Q: What is the target, and what is the starting design?

A: The target is a DUF192 domain-containing protein from Pseudomonadota, possibly just one domain of it: MSDKWDEANRTGQPTQAQVKMESIEVVSGERRHRFMVEVMKTDADRARGLMFRSSMPQDNGMLFDFGQDQMVTMWMKNTYLSLDMVFIFADGRIHRIESRTEPQSEKTIASGVPVRAVLELNANVASRLNLKPGDKIVHPMFR

The starting minibinder is: MRVFIGFRGKTLDIRVYDDEGNEIYYSYRRIKDNSLEAVERYLEEAKKEVEKFEKEYLERLKQ

The predicted pose of the binder on its target:
Amino acid sequence: MSDKWDEANRTGQPTQAQVKMESIEVVSGERRHRFMVEVMKTDADRARGLMFRSSMPQDNGMLFDFGQDQMVTMWMKNTYLSLDMVFIFADGRIHRIESRTEPQSEKTIASGVPVRAVLELNANVASRLNLKPGDKIVHPMFR
Amino acid sequence: MRVFIGFRGKTLDIRVYDDEGNEIYYSYRRIKDNSLEAVERYLEEAKKEVEKFEKEYLERLKQ
């Protein structure tokens, strides 16, 4: 086990993982808002090199797909970015929105009920679009 | 770092991502008791596990 790992580590260089952007729609009342998101899977063994980034486009986001419904407690430890965090049920409905996370906060944020995913948006995007619990995220991962 | 501590039935997992969204840590375990009191204890244990990982991770970055 260790011998093969060491040899692979010595001779191989990590390759930059291909970033896959996917489209989602956020439905609020009669309005629809399209975002391009990076979808983060539950596959813990996948390694990926990413460029350092201090911001993202206002119509982009990160979608953390847990693969199954689960109670989630989130902790933004040593984070320099302020983000809106959207907790999403398996059917795509928004459960809860935590707006403008404080950088470097030690606070935890609990889903309170099982959720399927968390969507990260730039800070203030959720309020600008007047997103509310019960609004719907449209993406094939949700039923 | 973004840390997600998840409970599903009698399963607890921990996922840690850096600020660019790379998954830098994952662990998984079965738990015997999913009562409210037990869940709170497991959350505290999970936080300590993440703090240990963070310390080791930051030391590796210095090398």

All structures and binding effects here are computed, not measured, and may be mistaken.

Q: How does the binder sit?

A: Its first strand pairs with the target's strand from M71 to K77. Binder F4 nestles among target F64, F66, V72, M74 and V118, while binder R2 forms a salt bridge with target E120. The binder's helix covers target W75 and K77, and a binder loop reaches target L50 and R53.

Q: What comes of the first round, E20Y in that loop and E51D in the helix?

A: A predicted gain, and both edits carry forward. Binder E20 lay against target L50 and hydrogen-bonded to R53's backbone; Y20 rests on R48 and R53, plausibly because aromatic rings suit arginine. Binder position 51 trades contact with target W75 for a salt bridge to K77, and binder I5 now touches W75. Either edit could be responsible.

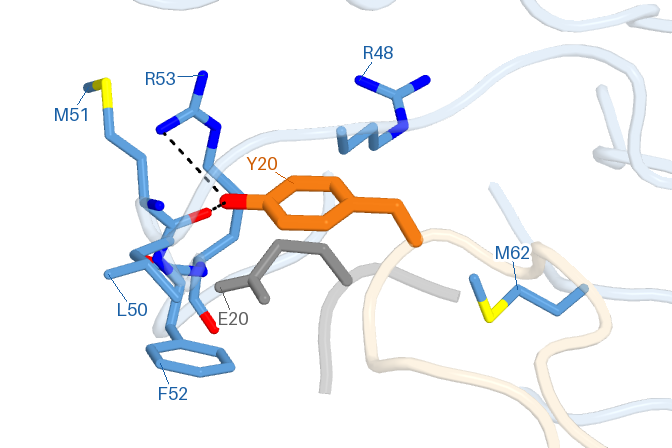
E20Y near target R48, L50 and R53, with the old side chain gray, the new one orange and target residues blue. In every panel, a dashed line is a polar contact in that particular model; the discussion ignores those that don't recur across predictions.

Q: What about D13Y, in the second strand, with Y20E?

A: The pair gives a predicted loss. Binder D13 only grazed target Q70, and Y13 finds no lasting partner. E20 makes a backbone hydrogen bond with target L50 but gives up the packing on the arginines, which may be the cost.

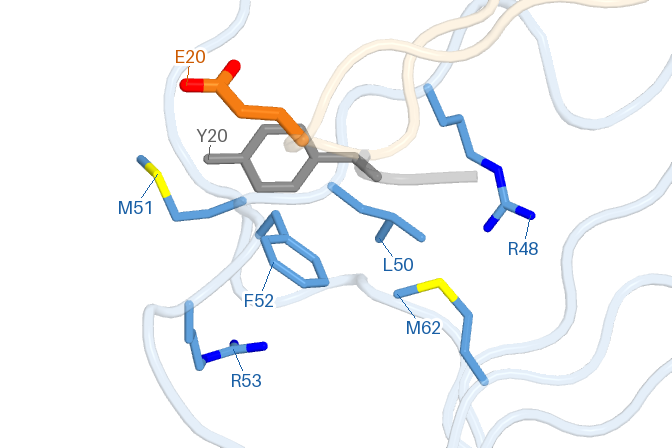
Y20E beside target R48, L50 and R53.

Q: And R2A with Y20K?

A: A large predicted loss, with no reliable placement of the binder. Alanine cannot reproduce R2's salt bridge to target E120 or its packing on M76, and lysine would bring positive charge toward the target's arginines. Both could matter.

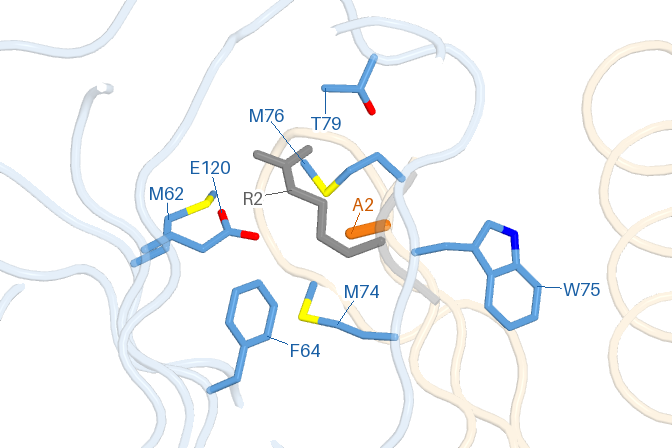
R2A laid onto the earlier design's pose, near target M76 and E120.

Q: How do F4L and Y20E fare?

A: The predicted loss is large, and the binding arrangement becomes uncertain. Y20E still allowed a defined complex in round two, so suspicion falls on leucine, which may underfill the target's hydrophobic pocket.

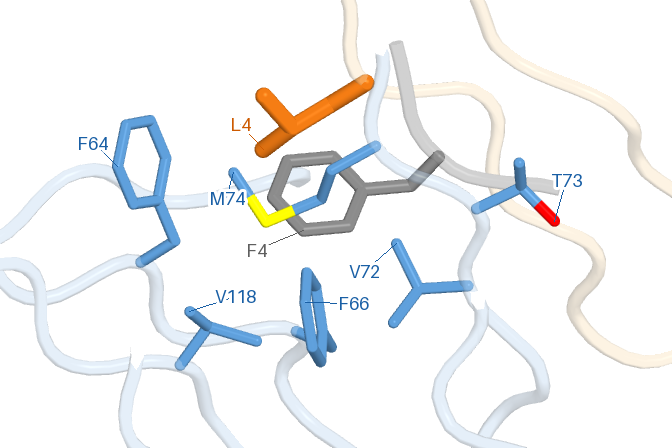
F4L among target F64, F66, V72, M74 and V118.

Q: Next, R8L in the first strand and L43M in the helix?

A: These bring a predicted loss. Binder position 8 still touches target Q68, and position 43 still touches T73, so the contacts don't explain it.

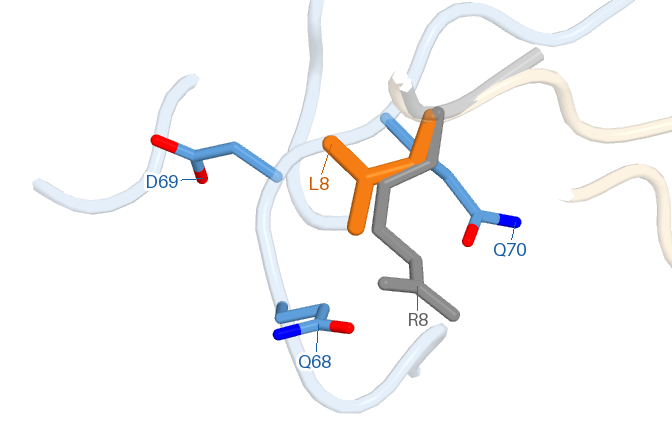
R8L near target Q68 and Q70.

Q: What happens with V3E and F7M?

A: A large predicted loss, leaving no trustworthy pose. Both positions paired with the target's backbone, binder V3 at W75 and F7 at M71. V3 also lay against W75's ring, a surface probably less welcoming to charged glutamate.

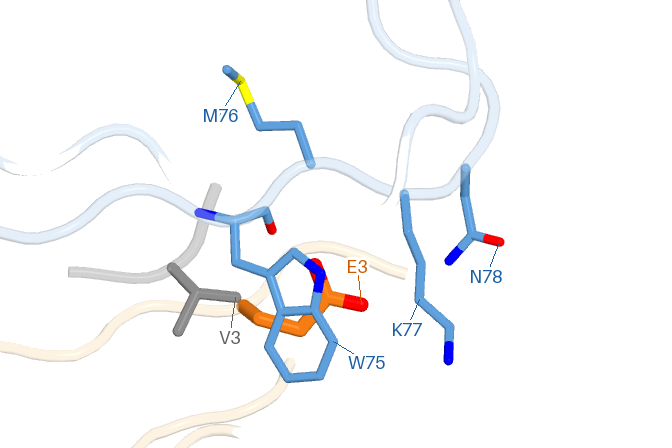
V3E beside target W75 and K77.

Q: And F4W with Y20E?

A: Again the predicted loss is large, and the binder finds no convincing position. Tryptophan keeps the aromatic character but may be too bulky for F4's pocket, though Y20E could contribute.

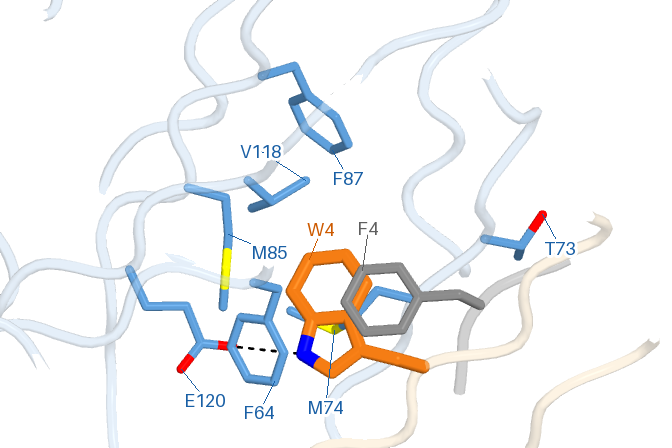
F4W near target F64, M74, V118 and E120.

Q: What do I5L and F7V do in the first strand?

A: They give a large predicted gain and join the best design so far. The backbone bonds to target T73 and M71 persist, although L5 loses isoleucine's packing on T73 and W75. The binder shifts: its R2 hydrogen-bonds to target T79, and its R29 and Y42 reach target W5. Better overall seating may explain the gain, but neither edit is tested alone.

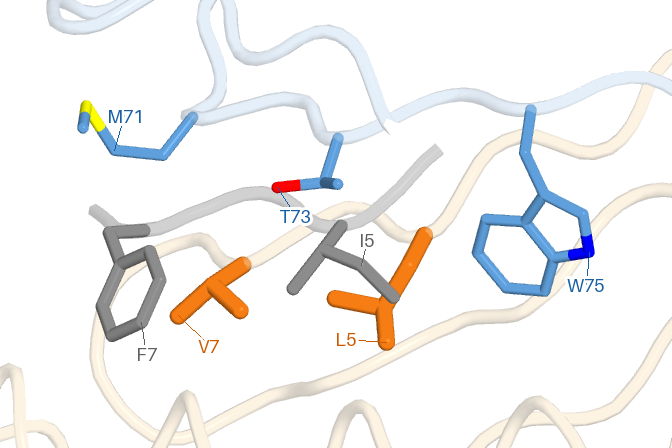
I5L and F7V alongside target M71, T73 and W75.

Q: How about F4N with D19Y in the loop?

A: That is a large predicted loss, without a dependable pose. Asparagine would put a polar group in the hydrophobic pocket. Binder D19 now packs and hydrogen-bonds with target R53, an arrangement the bulkier tyrosine might disrupt.

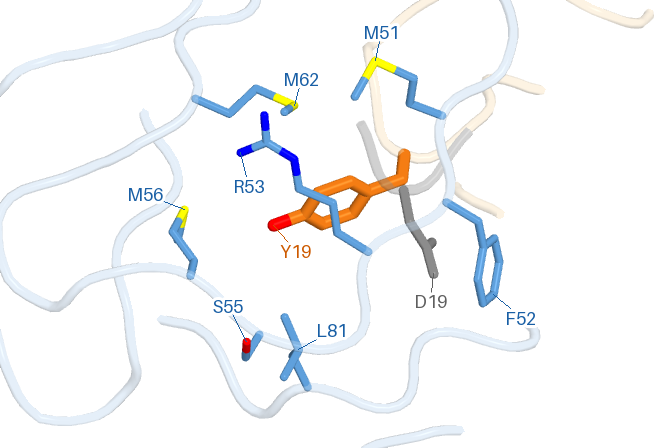
D19Y near target M51, F52 and R53.

Q: And E23Q in the loop with Y28Q in the third strand?

A: A predicted gain, so both are kept. Binder position 23 goes from brushing target P14 and R46 to brushing K41 and D43, while position 28 loses its faint contacts with N9 and R10. The effect looks indirect: the binder shifts, its D13 hydrogen-bonding to target Q70 and its R15 to F66's backbone, while contacts with target W5 and M40 disappear.

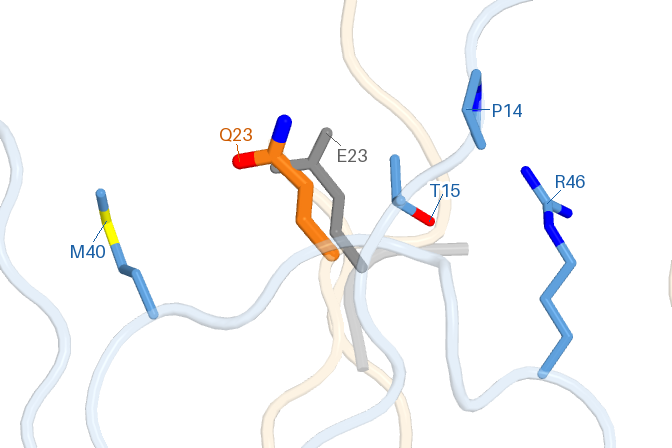
E23Q near target P14, M40 and R46.

Q: What follows from M1G and V3I?

A: The predicted loss is large, and no clear complex emerges. Binder M1 lay on target K77 and made backbone bonds to K77 and T79. Glycine removes that packing and may loosen the strand's end, while isoleucine could crowd target W75.

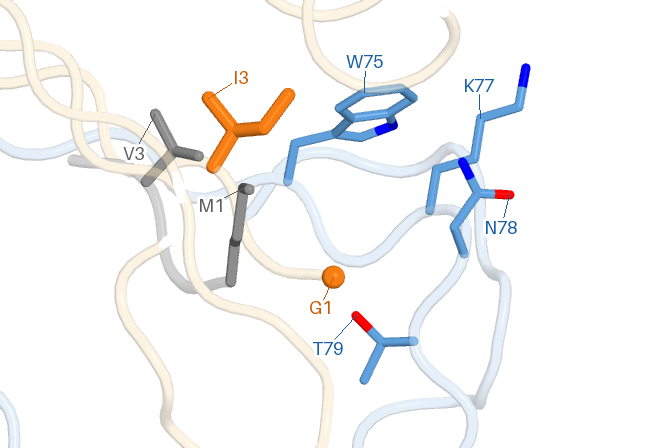
M1G and V3I beside target W75, K77 and T79.

Q: And F4M with V7G?

A: Together they give a predicted loss. Binder M4 retains target F64, F66 and M74 but misses V72 and V118, suggesting a less complete fit. G7 keeps its backbone bond to target M71, but the binder moves, and its M1 and R2 lose their hydrogen bonds to target T79.

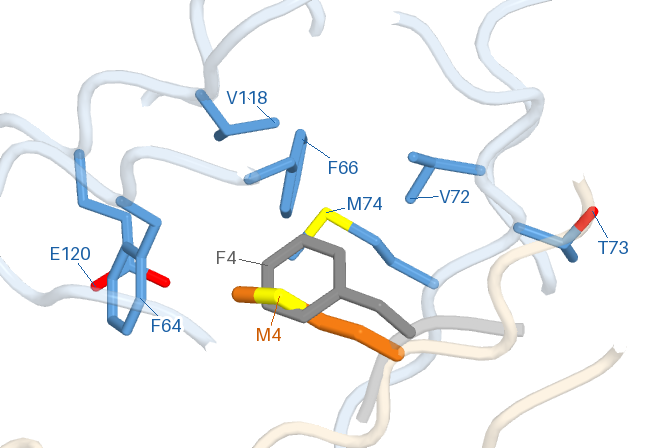
F4M among target F64, F66, V72, M74 and V118.

Q: What do F4L and Y20E do on the best design so far?

A: A large predicted loss, as before, though this time with a defined pose. Binder L4 reaches target F66, V72 and M74 but not F64 or V118, consistent with underfilling. Binder Y20 packed on target R53 and made a backbone bond to K41; E20 only skims M40, R48 and G49.

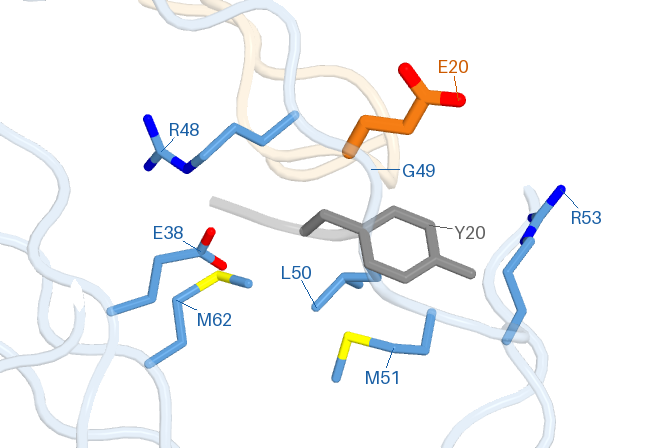
Y20E near target R48, G49 and R53.

Q: How do Y20A and the helix edit E54I turn out?

A: As a predicted loss. Binder A20 touches target L50 instead of K41 and R53. I54 still leans on target K77 but cannot make glutamate's salt bridge there or its hydrogen bond to N78. The binder also shifts, losing hydrogen bonds to target Q70, F66 and R53.

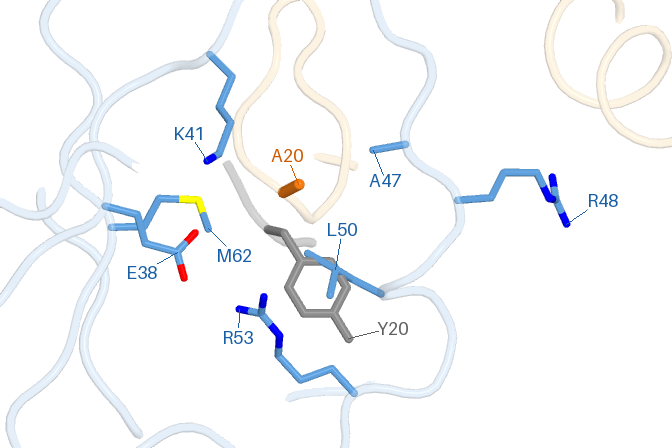
Y20A near target K41, L50 and R53.

Q: And D13S with Q28E?

A: The prediction is essentially unchanged, and the edits are not kept. Binder S13 hydrogen-bonds to target Q70 as aspartate did, so charge seems unnecessary there. Binder E28 only grazes target N9.

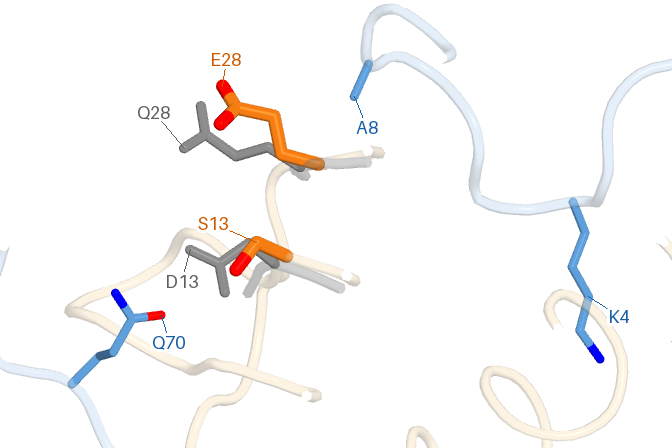
D13S and Q28E with target K4, A8 and Q70.

Q: What about M1I with V50E in the helix?

A: They produce a large predicted loss. Binder I1 keeps its contacts with target K77 but drops the bond to T79. E50 replaces valine's packing on target W75 with a hydrogen bond and forms a salt bridge to K77, yet sits near target E106. Repulsion and lost hydrophobic cover may outweigh the new bonds.

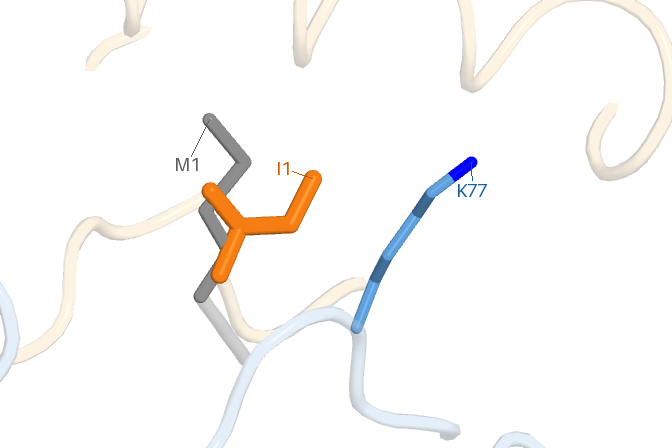
M1I beside target K77.

Q: And K47I with D51P, both in the helix?

A: A large predicted loss. Binder I47 packs on target W75 as lysine did, but P51 loses the salt bridge to K77 and may distort the helix. The binder shifts, and its F4 loses touch with target V72.

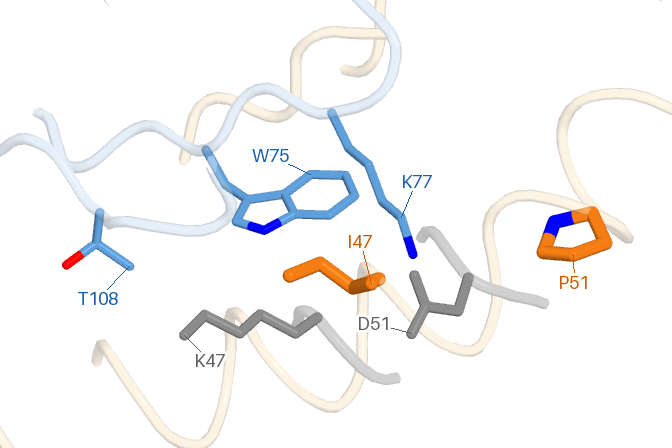
K47I and D51P near target W75, K77 and T108.

Q: How do Y26D, in the third strand, and L43E fare?

A: Here the predicted loss is large. Binder Y26 had no stable target contact, and D26 just brushes R10. Binder L43 covered target T73 and W75; E43 touches and hydrogen-bonds to T73 but leaves W75, as does binder V50. Uncovering that ring may be costly, though Y26D could also unsettle the binder's fold.

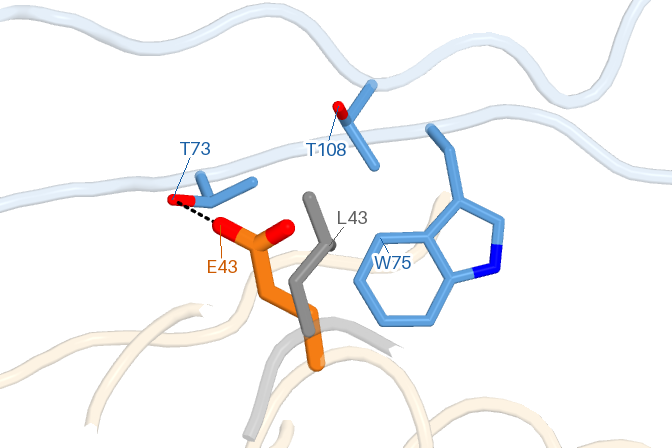
L43E near target T73, W75 and T108.

Q: And R15L, in the second strand, with E54D?

A: These also give a large predicted loss. Binder D54 keeps glutamate's interactions with target K77 and N78. L15 touches target T42 but cannot make arginine's hydrogen bond to F66's backbone, and binder D13 loses target Q70 as the pose shifts. R15L seems the likelier cause, though it is not isolated.

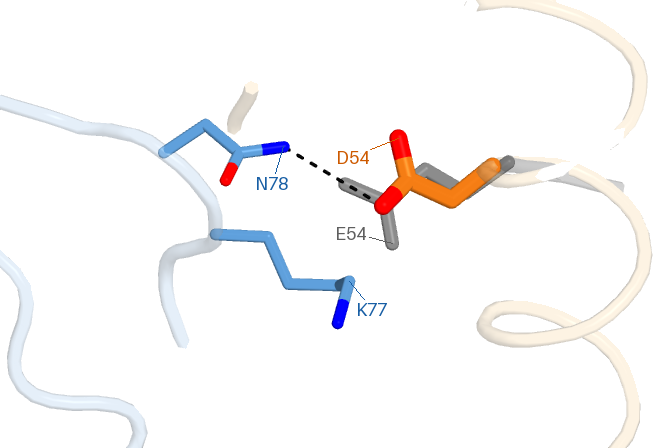
E54D beside target K77 and N78.

Q: Which design comes out best overall?

A: The one from round ten, carrying I5L, F7V, E20Y, E23Q, Y28Q and E51D. It shows a large predicted gain over the start, with a confidently modelled interface: MRVFLGVRGKTLDIRVYDDYGNQIYYSQRRIKDNSLEAVERYLEEAKKEVDKFEKEYLERLKQ

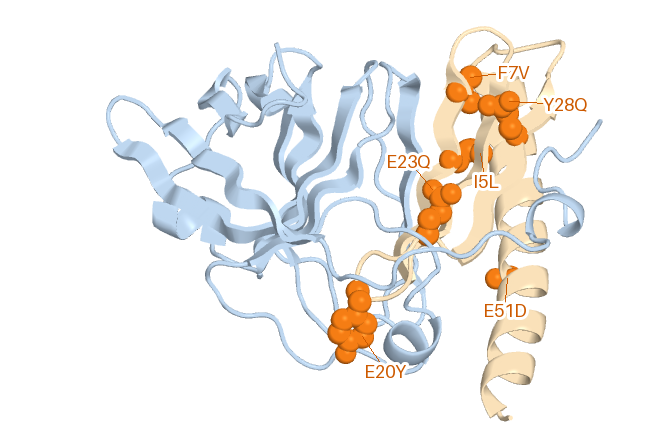
The final complex, target pale blue and binder pale orange, with side chains that differ from the start as orange spheres.

Q: What does this target want from a binder?

A: The predictions favor a strand paired along target M71 to K77, with binder M1 and V3 retained and L5 and V7 together. Phenylalanine at binder position 4 appears to suit the hydrophobic pocket best; every smaller, larger or polar replacement comes with a predicted loss, though always alongside another edit.

Around that strand, they favor binder R2 against target E120, R15 at target F66's backbone, a small hydrogen-bonding residue at 13 for target Q70, and D19 and Y20 against target R53. On the binder's helix, they favor hydrophobic L43 and V50 over target W75, with acidic residues at 51 and 54 beside target K77. They disfavor acidic side chains against W75, glycine in the pairing strand and proline in the helix.